# Side-chain changes in an antibody Fv against UDP-N-acetylmuramate-L-alanine ligase

The target is UDP-N-acetylmuramate-L-alanine ligase from Bacteroidota.

Target sequence, possibly a single domain (residues unprefixed): MDFSKVKSVYFIGIGGIGMSALARYFKANGYAVAGYDRAQTVLIDELQKEGIEICFEDELALISDVYKNPLSTLVVYTPAVSLEHEQLCYFSSHSFTIKKRSEVLGLLTCRKKGICVAGTHGKTTISTMVLIC

Starting Fv (H: for heavy, L: for light, each numbered sequentially): VH: QVQLQESGPGLVQPSQSLSITCTVSGFSSDFQVDHWVRQSPGKGLEWLGVIQQNGLEYYNAAFISRLSISKDNSKSQVFFKMNSLQTNDTAIYFCVRKDVLRKDKQYWGQGTLVTVSA VL: DVLMTQTPLSLPVSLGDQASISCRSSQTSDSSDAPEYMEWYLQKPGQSPKLLIYKVSKRASGVPDRFSGSGSGTDFTLKISRVEAADLGVYYCFQAPYELYTFGGGTKLEIK

The two are predicted to dock like this:
């Protein structure tokens, strides 16, 4: 996927600490941002106040049309989400670019030609927490 | 009727590779995931890995260095390969297909016994 | 790593008794946004496991209403209100939403 063509980012599992940080990053940089999470939390409430649309049911109808263009929509998911997730299966079946949280962090830091440290730690539960550029 | 059938070698020597083919018939959904599960003699179920229709996959961390799952959607087949078998890999191996949109719809193969013996 | 602790390992009952089986998942700091996908299975001797409960509390097709699932967060329970001979076997819980799918260790439901 050509990142210069990305206009929208959809997050599956948006309420995690690392996922919400990425969501805020893209929102602050002018992208349309929306996502799914299973529960209303304080962090989710904060994201919604920042203008990020969040759904709480795993239903295809809850994905806004803005996020249904595989040429301009980046999908970001957390490995904690089941591969039986309906929205995730929809995106993967329709040729969307789908990246793990850690892959997106790596892409952002490598585009700036920084030194990427997270790869040495990043295969398990904390894989996306520390990137140094 | 949806049927899953595992085809495997039966007997394998230590250090060899295991290949099992799961052939699926009668299934007509575009939203599917395929799991591999094993059960050692006298022990419980152990989840090994999963692959989505279009190739997203997770593996049990204990197996990720020696396990691969792949599929051929045109033939309705799912492939399981595990390297460097040892005697404690002796088990019944199951393929399992789940319908993502009808989560009450799950289809288990009958299982294939793989014995790892010198 | 996610662990599923299933208790008891063996549950002797008389027919007509109520039975209760528990599963507790361990959680990591990275799992706060995972959906809950708890399933319960029954495996009878010589058979493949069969789905009883999905999404914590929903009964699969053909499963009698004496089976009920409940729970949230890390603690989940399967109850059988009146045990019948057809209910004997090994029960497994299975959780999907953490980085790795995990079965519980199993509970053998058997007659005293």
């Amino acid at each position: 996927m050509d990142f210069s063509k990305v206009k929208s980012v959809y997050f599956i599992g948006i309420g995690g600490i690392g996922m919400s940080a990425l969501a805020r990053y893209f929102k602050a940089n002018g992208y349309a941002v929306a996502g799914y999470d299973r529960a209303q939390t304080v962090l989710i409430d904060e994201l919604q106040k920042e203008g990020i649309e969040i759904c709480f049911e795993d239903e295809l109808a809850l994905i806004s049309d803005v996020y249904k263009n595989p040429l301009s929509t980046l999908v970001v998911y957390t490995p904690a989400v089941s591969l039986e997730h309906e929205q995730l299966c929809y995106f993967s079946s329709h040729s969307f670019t789908i990246k793990k949280r850690s892959e997106v962090l790596g892409l952002l830091t490598c585009r700036k030609k920084g030194i990427c440290v997270a790869g040495t730690h990043g295969k398990t539960t904390i894989s996306t927490m520390v990137l140094i550029c | 009727q949806v049927q899953l059938q595992e085809s495997g070698p039966g007997l394998v020597q230590p250090s060899q590779s295991l290949s099992i083919t799961c052939t699926v018939s009668g299934f007509s959904s575009d939203f599917q995931v395929d799991h591999w599960v094993r059960q050692s003699p006298g022990k419980g179920l152990e989840w090994l890995g999963v692959i989505q229709q279009n190739g997203l996959e997770y593996y049990n961390a204990a197996f990720i260095s020696r396990l691969s799952i792949s599929k051929d959607n045109s033939k309705s087949q799912v492939f399981f390969k595990m390297n460097s078998l040892q005697t404690n890999d002796t088990a019944i191996y199951f393929c399992v297909r789940k319908d993502v949109l009808r989560k009450d719809k799950q289809y288990w193969g009958q299982g294939t016994l793989v014995t790892v013996s010198a | 790593d996610v662990l599923m602790t299933q208790t008891p390992l063996s549950l002797p009952v008389s027919l007509g008794d109520q039975a209760s089986i528990s599963c507790r998942s361990s959680q990591t700091s990275d799992s706060s946004d995972a959906p809950e996908y708890m399933e319960w299975y029954l495996q009878k001797p010589g058979q493949s496991p069969k789905l009883l409960i999905y999404k914590v509390s929903k009964r699969a097709s053909g499963v009698p209403d004496r089976f009920s699932g409940s729970g949230s967060g890390t603690d989940f329970t399967l109850k059988i209100s009146r045990v019948e001979a057809a209910d004997l076997g090994v029960y497994y819980c299975f959780q999907a939403p953490y980085e790795l799918y995990t079965f519980g260790g199993g509970t053998k439901l058997e007659i005293k």

All structures and binding effects described here are computed predictions, not measurements.

## Variant 1: H:Asn33 and L:His99

With asparagine in place of H:Val33 and histidine in place of L:Glu99, the variant ranks lower than the starting design, which remains the baseline. H:Val33 originally lies against Leu83 and Glu84, and L:Glu99 against Pro79. The variant cannot be placed reliably, so its contacts offer no explanation.

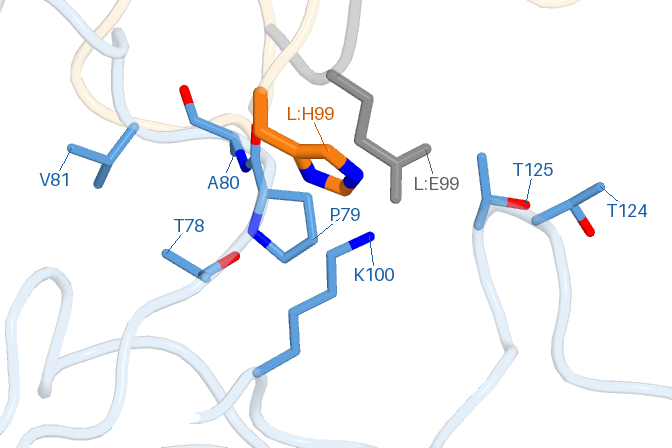
Histidine in place of L:Glu99, overlaid on the earlier pose near Pro79 and Ala80, with the old side chain gray, the new orange and the target blue. Only one of the repeated predictions is pictured each time, with dashes for its possible hydrogen bonds; the text counts only contacts that most of the models share.

## Variant 2: H:Pro31 and H:Phe56

Proline in place of H:Phe31 and phenylalanine in place of H:Leu56 make predicted binding far weaker. In the baseline, H:Phe31 covers Leu60, Cys89 and Tyr90, while H:Leu56 meets Leu83 and Leu88. Removing one aromatic ring may sacrifice packing and adding another may cause crowding, but the new pose is uncertain.

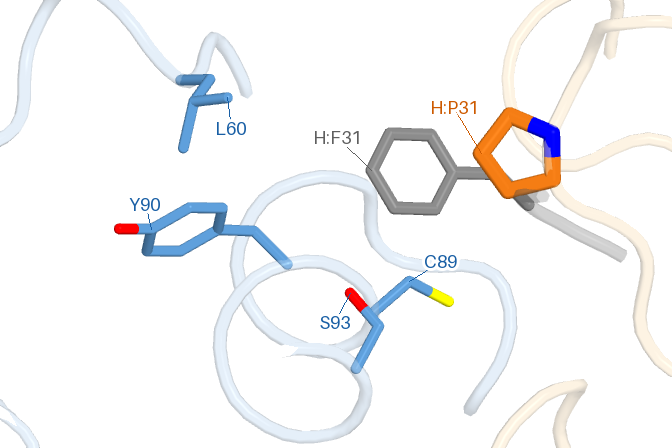
Proline in place of H:Phe31, with Leu60, Cys89 and Tyr90.

## Variant 3: L:Arg37 and L:Gly99

Arginine in place of L:Tyr37 and glycine in place of L:Glu99 are predicted to be helpful, and both enter the baseline. Arginine turns a hydrogen bond with the target's Asp58 into a salt bridge while still touching Ser82. Glycine trades packing against Pro79 for a backbone-to-backbone hydrogen bond with Ala80, perhaps permitted by its flexibility. Either could account for the gain.

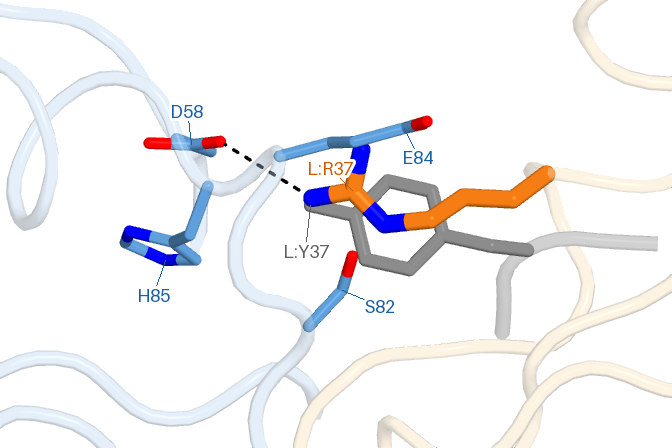
Arginine in place of L:Tyr37, with the target's Asp58 and Ser82.

## Variant 4: H:Ile56 and L:Ser98

With isoleucine in place of H:Leu56 and serine in place of L:Tyr98, computed binding goes down sharply. The baseline's leucine rests on Leu83 and its tyrosine on Ala80. No dependable pose emerges; isoleucine's branch near the backbone and the missing aromatic ring are both possible causes.

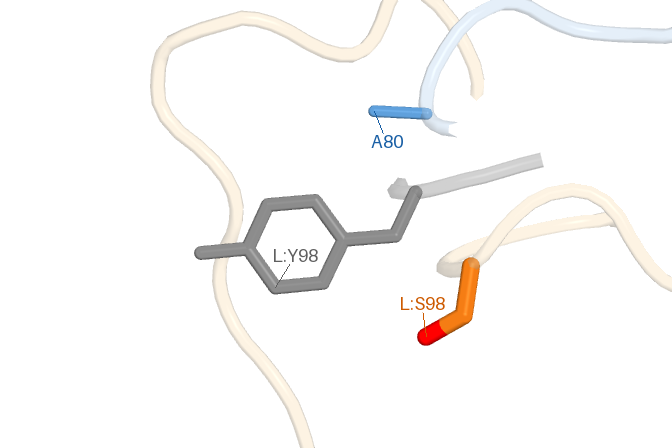
Serine in place of L:Tyr98, with Ala80.

## Variant 5: H:Ile56 and L:Tyr37

Isoleucine in place of H:Leu56, now with tyrosine in place of L:Arg37, ranks far worse. Restoring tyrosine removes the charge that pairs with the target's Asp58, and isoleucine may disturb packing against Leu83. The modelled arrangement is too uncertain to confirm either cause.

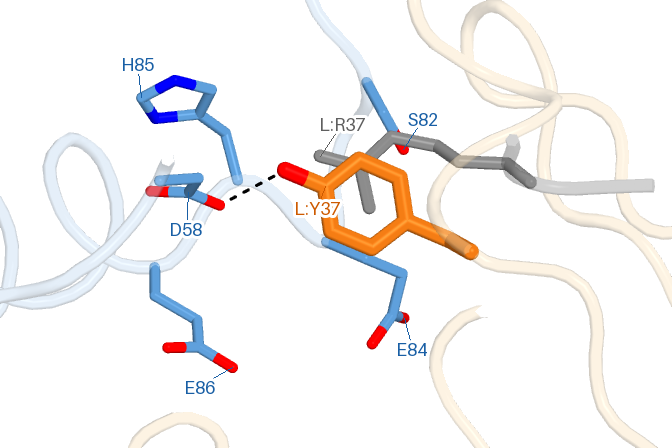
Tyrosine in place of L:Arg37, with the target's Asp58 and Ser82.

## Variant 6: H:Asp58 and L:Glu33

Aspartate in place of H:Tyr58 and glutamate in place of L:Asp33 give stronger predicted binding, and both are kept. H:Asp58 still touches Leu83 but loses tyrosine's hydrogen bonds to the Pro79 and Val81 backbone. L:Glu33 exchanges a hydrogen bond to the Ser82 backbone for contact with Ala39, while the L:Ala96 backbone gains a bond to Ser82. These trades do not clearly explain the improvement.

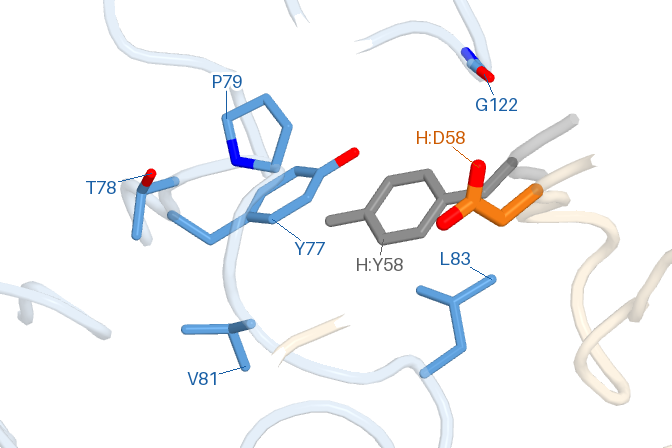
Aspartate in place of H:Tyr58, with Pro79, Val81 and Leu83.

## Variant 7: H:Asn59 and L:Asp29

Asparagine in place of H:Tyr59 and aspartate in place of L:Ser29 are predicted to be harmless but bring no gain, so the baseline stands. Both positions are peripheral: before and after, H:59 has no lasting contact and L:29 only grazes Arg38. Elsewhere, a new hydrogen bond from L:Glu33 to Tyr36 may offset the loss of L:Arg37's salt bridge.

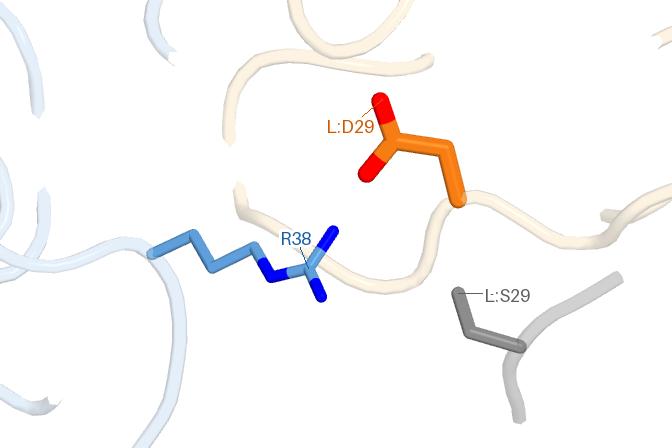
Aspartate in place of L:Ser29 near Arg38, with the old binder overlaid on the new pose.

## Variant 8: H:Ser56 and H:Arg100

Serine in place of H:Leu56 with arginine in place of H:Val100 is predicted to be very harmful. The leucine contacts Leu83, and the valine fits against Glu84, Glu86 and Cys89. Serine offers little nonpolar surface, and arginine may be too large despite the nearby acids, though no trustworthy pose shows this.

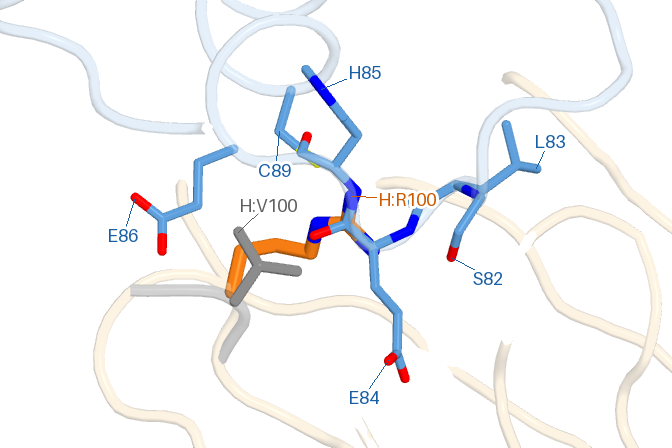
Arginine in place of H:Val100, overlaid on the earlier pose near Glu84, Glu86 and Cys89.

## Variant 9: H:Leu54 and H:Ile56

With leucine in place of H:Asn54 and isoleucine in place of H:Leu56, the design ranks far lower. H:Leu54 retains contact with Ser92 and adds Ser93; H:Ile56 retains Leu83 and adds Ile98. Extra contacts therefore need not mean a better fit. The bond from L:Ala96 to Ser82 disappears, but that hardly explains so large a drop.

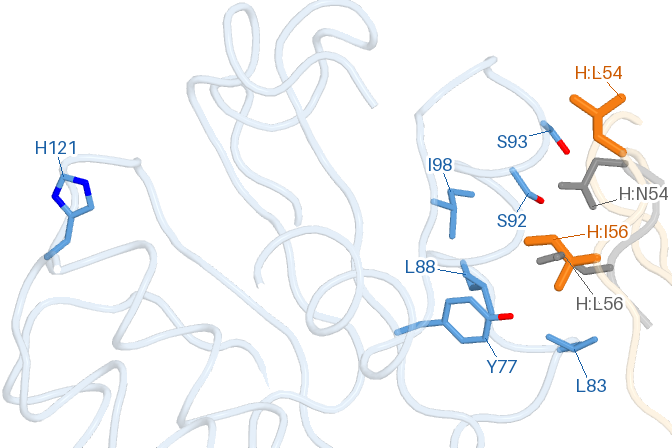
Leucine in place of H:Asn54 and isoleucine in place of H:Leu56, with Leu83, Ser92, Ser93 and Ile98.

## Variant 10: H:Asp57 and H:Arg103

With aspartate in place of H:Glu57 and arginine in place of H:Lys103, computed binding goes up, making this the baseline. Lysine forms a salt bridge with Glu86, whereas arginine bridges both Glu84 and Glu86 and hydrogen-bonds to the Glu84 backbone. Its broad guanidinium group plausibly suits this acidic pair, although its effect is not isolated. H:57 only brushes Leu83 either way, while neighbouring H:Leu56 shifts from Leu83 to Ile98.

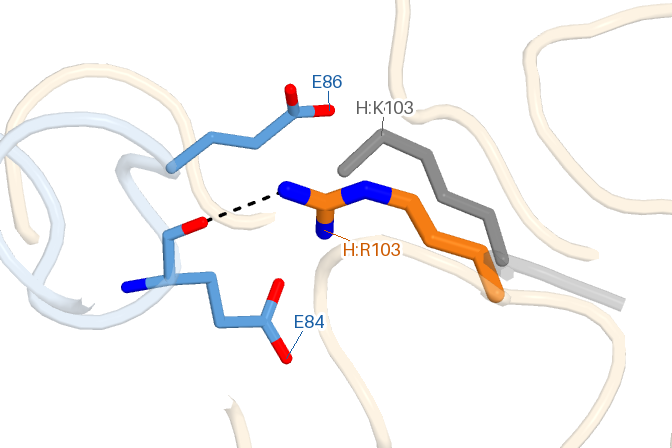
Arginine in place of H:Lys103, with Glu84 and Glu86.

## Variant 11: H:Arg101 and L:Trp98

Arginine in place of H:Leu101 and tryptophan in place of L:Tyr98 leave predicted binding about the same, and neither is kept. H:Arg101 preserves packing against Leu60 and Glu86 and gains a salt bridge to Glu86, but H:Arg103 loses its own, suggesting competition for one partner. Tryptophan spreads beyond Arg38 onto Tyr36, Ala80 and Val81 without evident benefit.

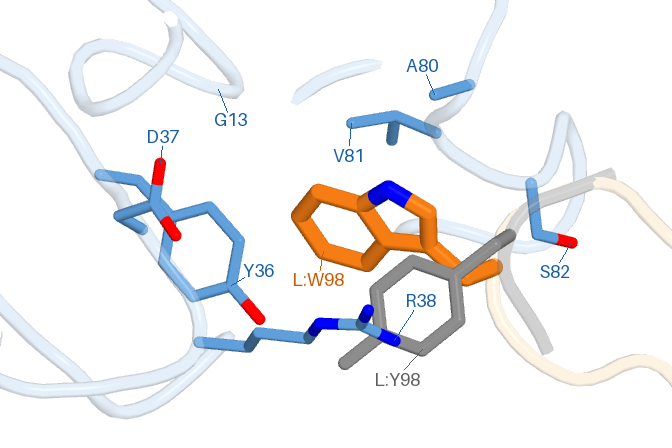
Tryptophan in place of L:Tyr98, with Tyr36, Arg38, Ala80 and Val81.

## Variant 12: H:Thr106 and L:Ser98

Threonine in place of H:Gln106 with serine in place of L:Tyr98 ranks about level, leaving the baseline unchanged. Neither residue at H:106 steadily engages the target. Serine gives up Arg38 and merely skims Pro79 and Ala80, and H:Arg103's bridge to Glu86 and L:Ala96's bond to Ser82 also go. The aromatic ring seems dispensable here, which casts suspicion on H:Ile56 in variant 4, although that baseline differs.

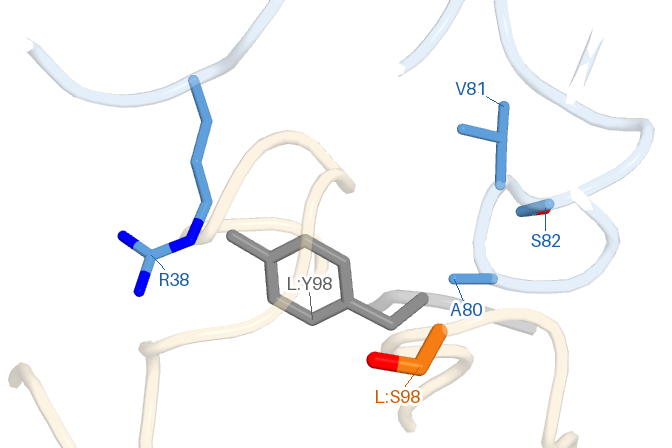
Serine in place of L:Tyr98, with Arg38 and Ala80.

## Variant 13: H:Val103 and L:His98

With valine in place of H:Arg103 and histidine in place of L:Tyr98, predicted binding is much weaker. Short, uncharged valine loses all of arginine's bonds to Glu84 and Glu86. Histidine leaves Arg38 for faint contact with Pro79 and Ala80, much like the tolerated serine, so losing the arginine is the likelier cause.

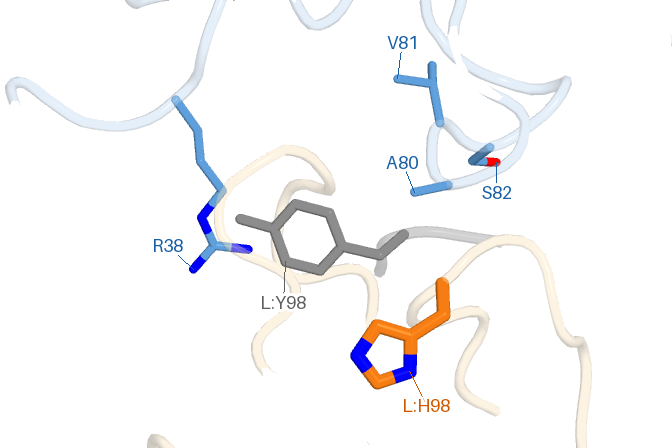
Histidine in place of L:Tyr98, with Arg38 and Ala80.

## Variant 14: H:Leu52 and H:Thr57

Leucine in place of H:Gln52 with threonine in place of H:Asp57 ranks higher, and both are kept. Glutamine's hydrogen bonds to Ser92 and the Leu83 backbone give way to packing against Leu83, Leu88 and Ser92, suggesting that this leucine-lined patch suits a nonpolar partner. H:Thr57 stays at the fringe of Leu83. Nearby, H:Gln53 reaches Ser93 and the H:Asn54 backbone bonds to Ser92, while H:Phe31 loses Cys89.

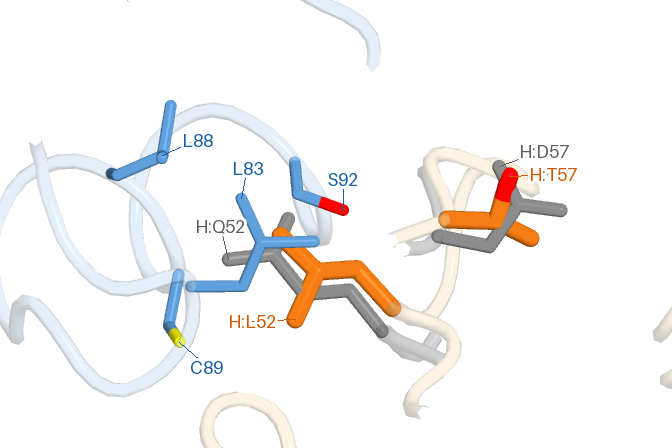
Leucine in place of H:Gln52 and threonine in place of H:Asp57, with Leu83, Leu88 and Ser92.

## The accumulated changes

Variant 14 is the best overall, ranking far better than the start, with a confidently predicted interface. It carries H:Leu52, H:Thr57, H:Asp58, H:Arg103, L:Glu33, L:Arg37 and L:Gly99.

Final sequence: VH: QVQLQESGPGLVQPSQSLSITCTVSGFSSDFQVDHWVRQSPGKGLEWLGVILQNGLTDYNAAFISRLSISKDNSKSQVFFKMNSLQTNDTAIYFCVRKDVLRRDKQYWGQGTLVTVSA VL: DVLMTQTPLSLPVSLGDQASISCRSSQTSDSSEAPERMEWYLQKPGQSPKLLIYKVSKRASGVPDRFSGSGSGTDFTLKISRVEAADLGVYYCFQAPYGLYTFGGGTKLEIK

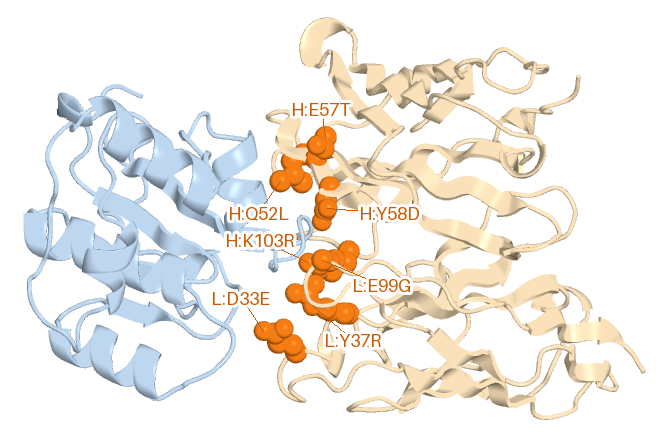
The final complex, with the target pale blue, the binder pale orange and side chains that differ from the start as orange spheres.

## What this target wants

The predictions favor positive charges and hydrogen-bond donors around Glu84, supplied by H:Lys98, H:Arg103 and H:His35, with compact H:Val100 alongside. They also favor nonpolar packing: H:Val50 and H:Leu52 against Leu83, and aromatic H:Phe31 against Leu60 and Tyr90. Polar groups complete the site, with H:Asn54 bonding to Ser92 and L:Tyr101 to the Leu83 backbone. L:Arg37 and L:Gly99 are favored as a pair, although their contacts do not persist in the final model.

The predictions argue against a small, uncharged residue at H:103 and against replacing H:Leu56, which finally rests on Tyr77. Every variant lacking that leucine ranks far worse, though each carries a second change. Extra bulk at L:98, combined with another arginine beside Glu86, brings no predicted gain.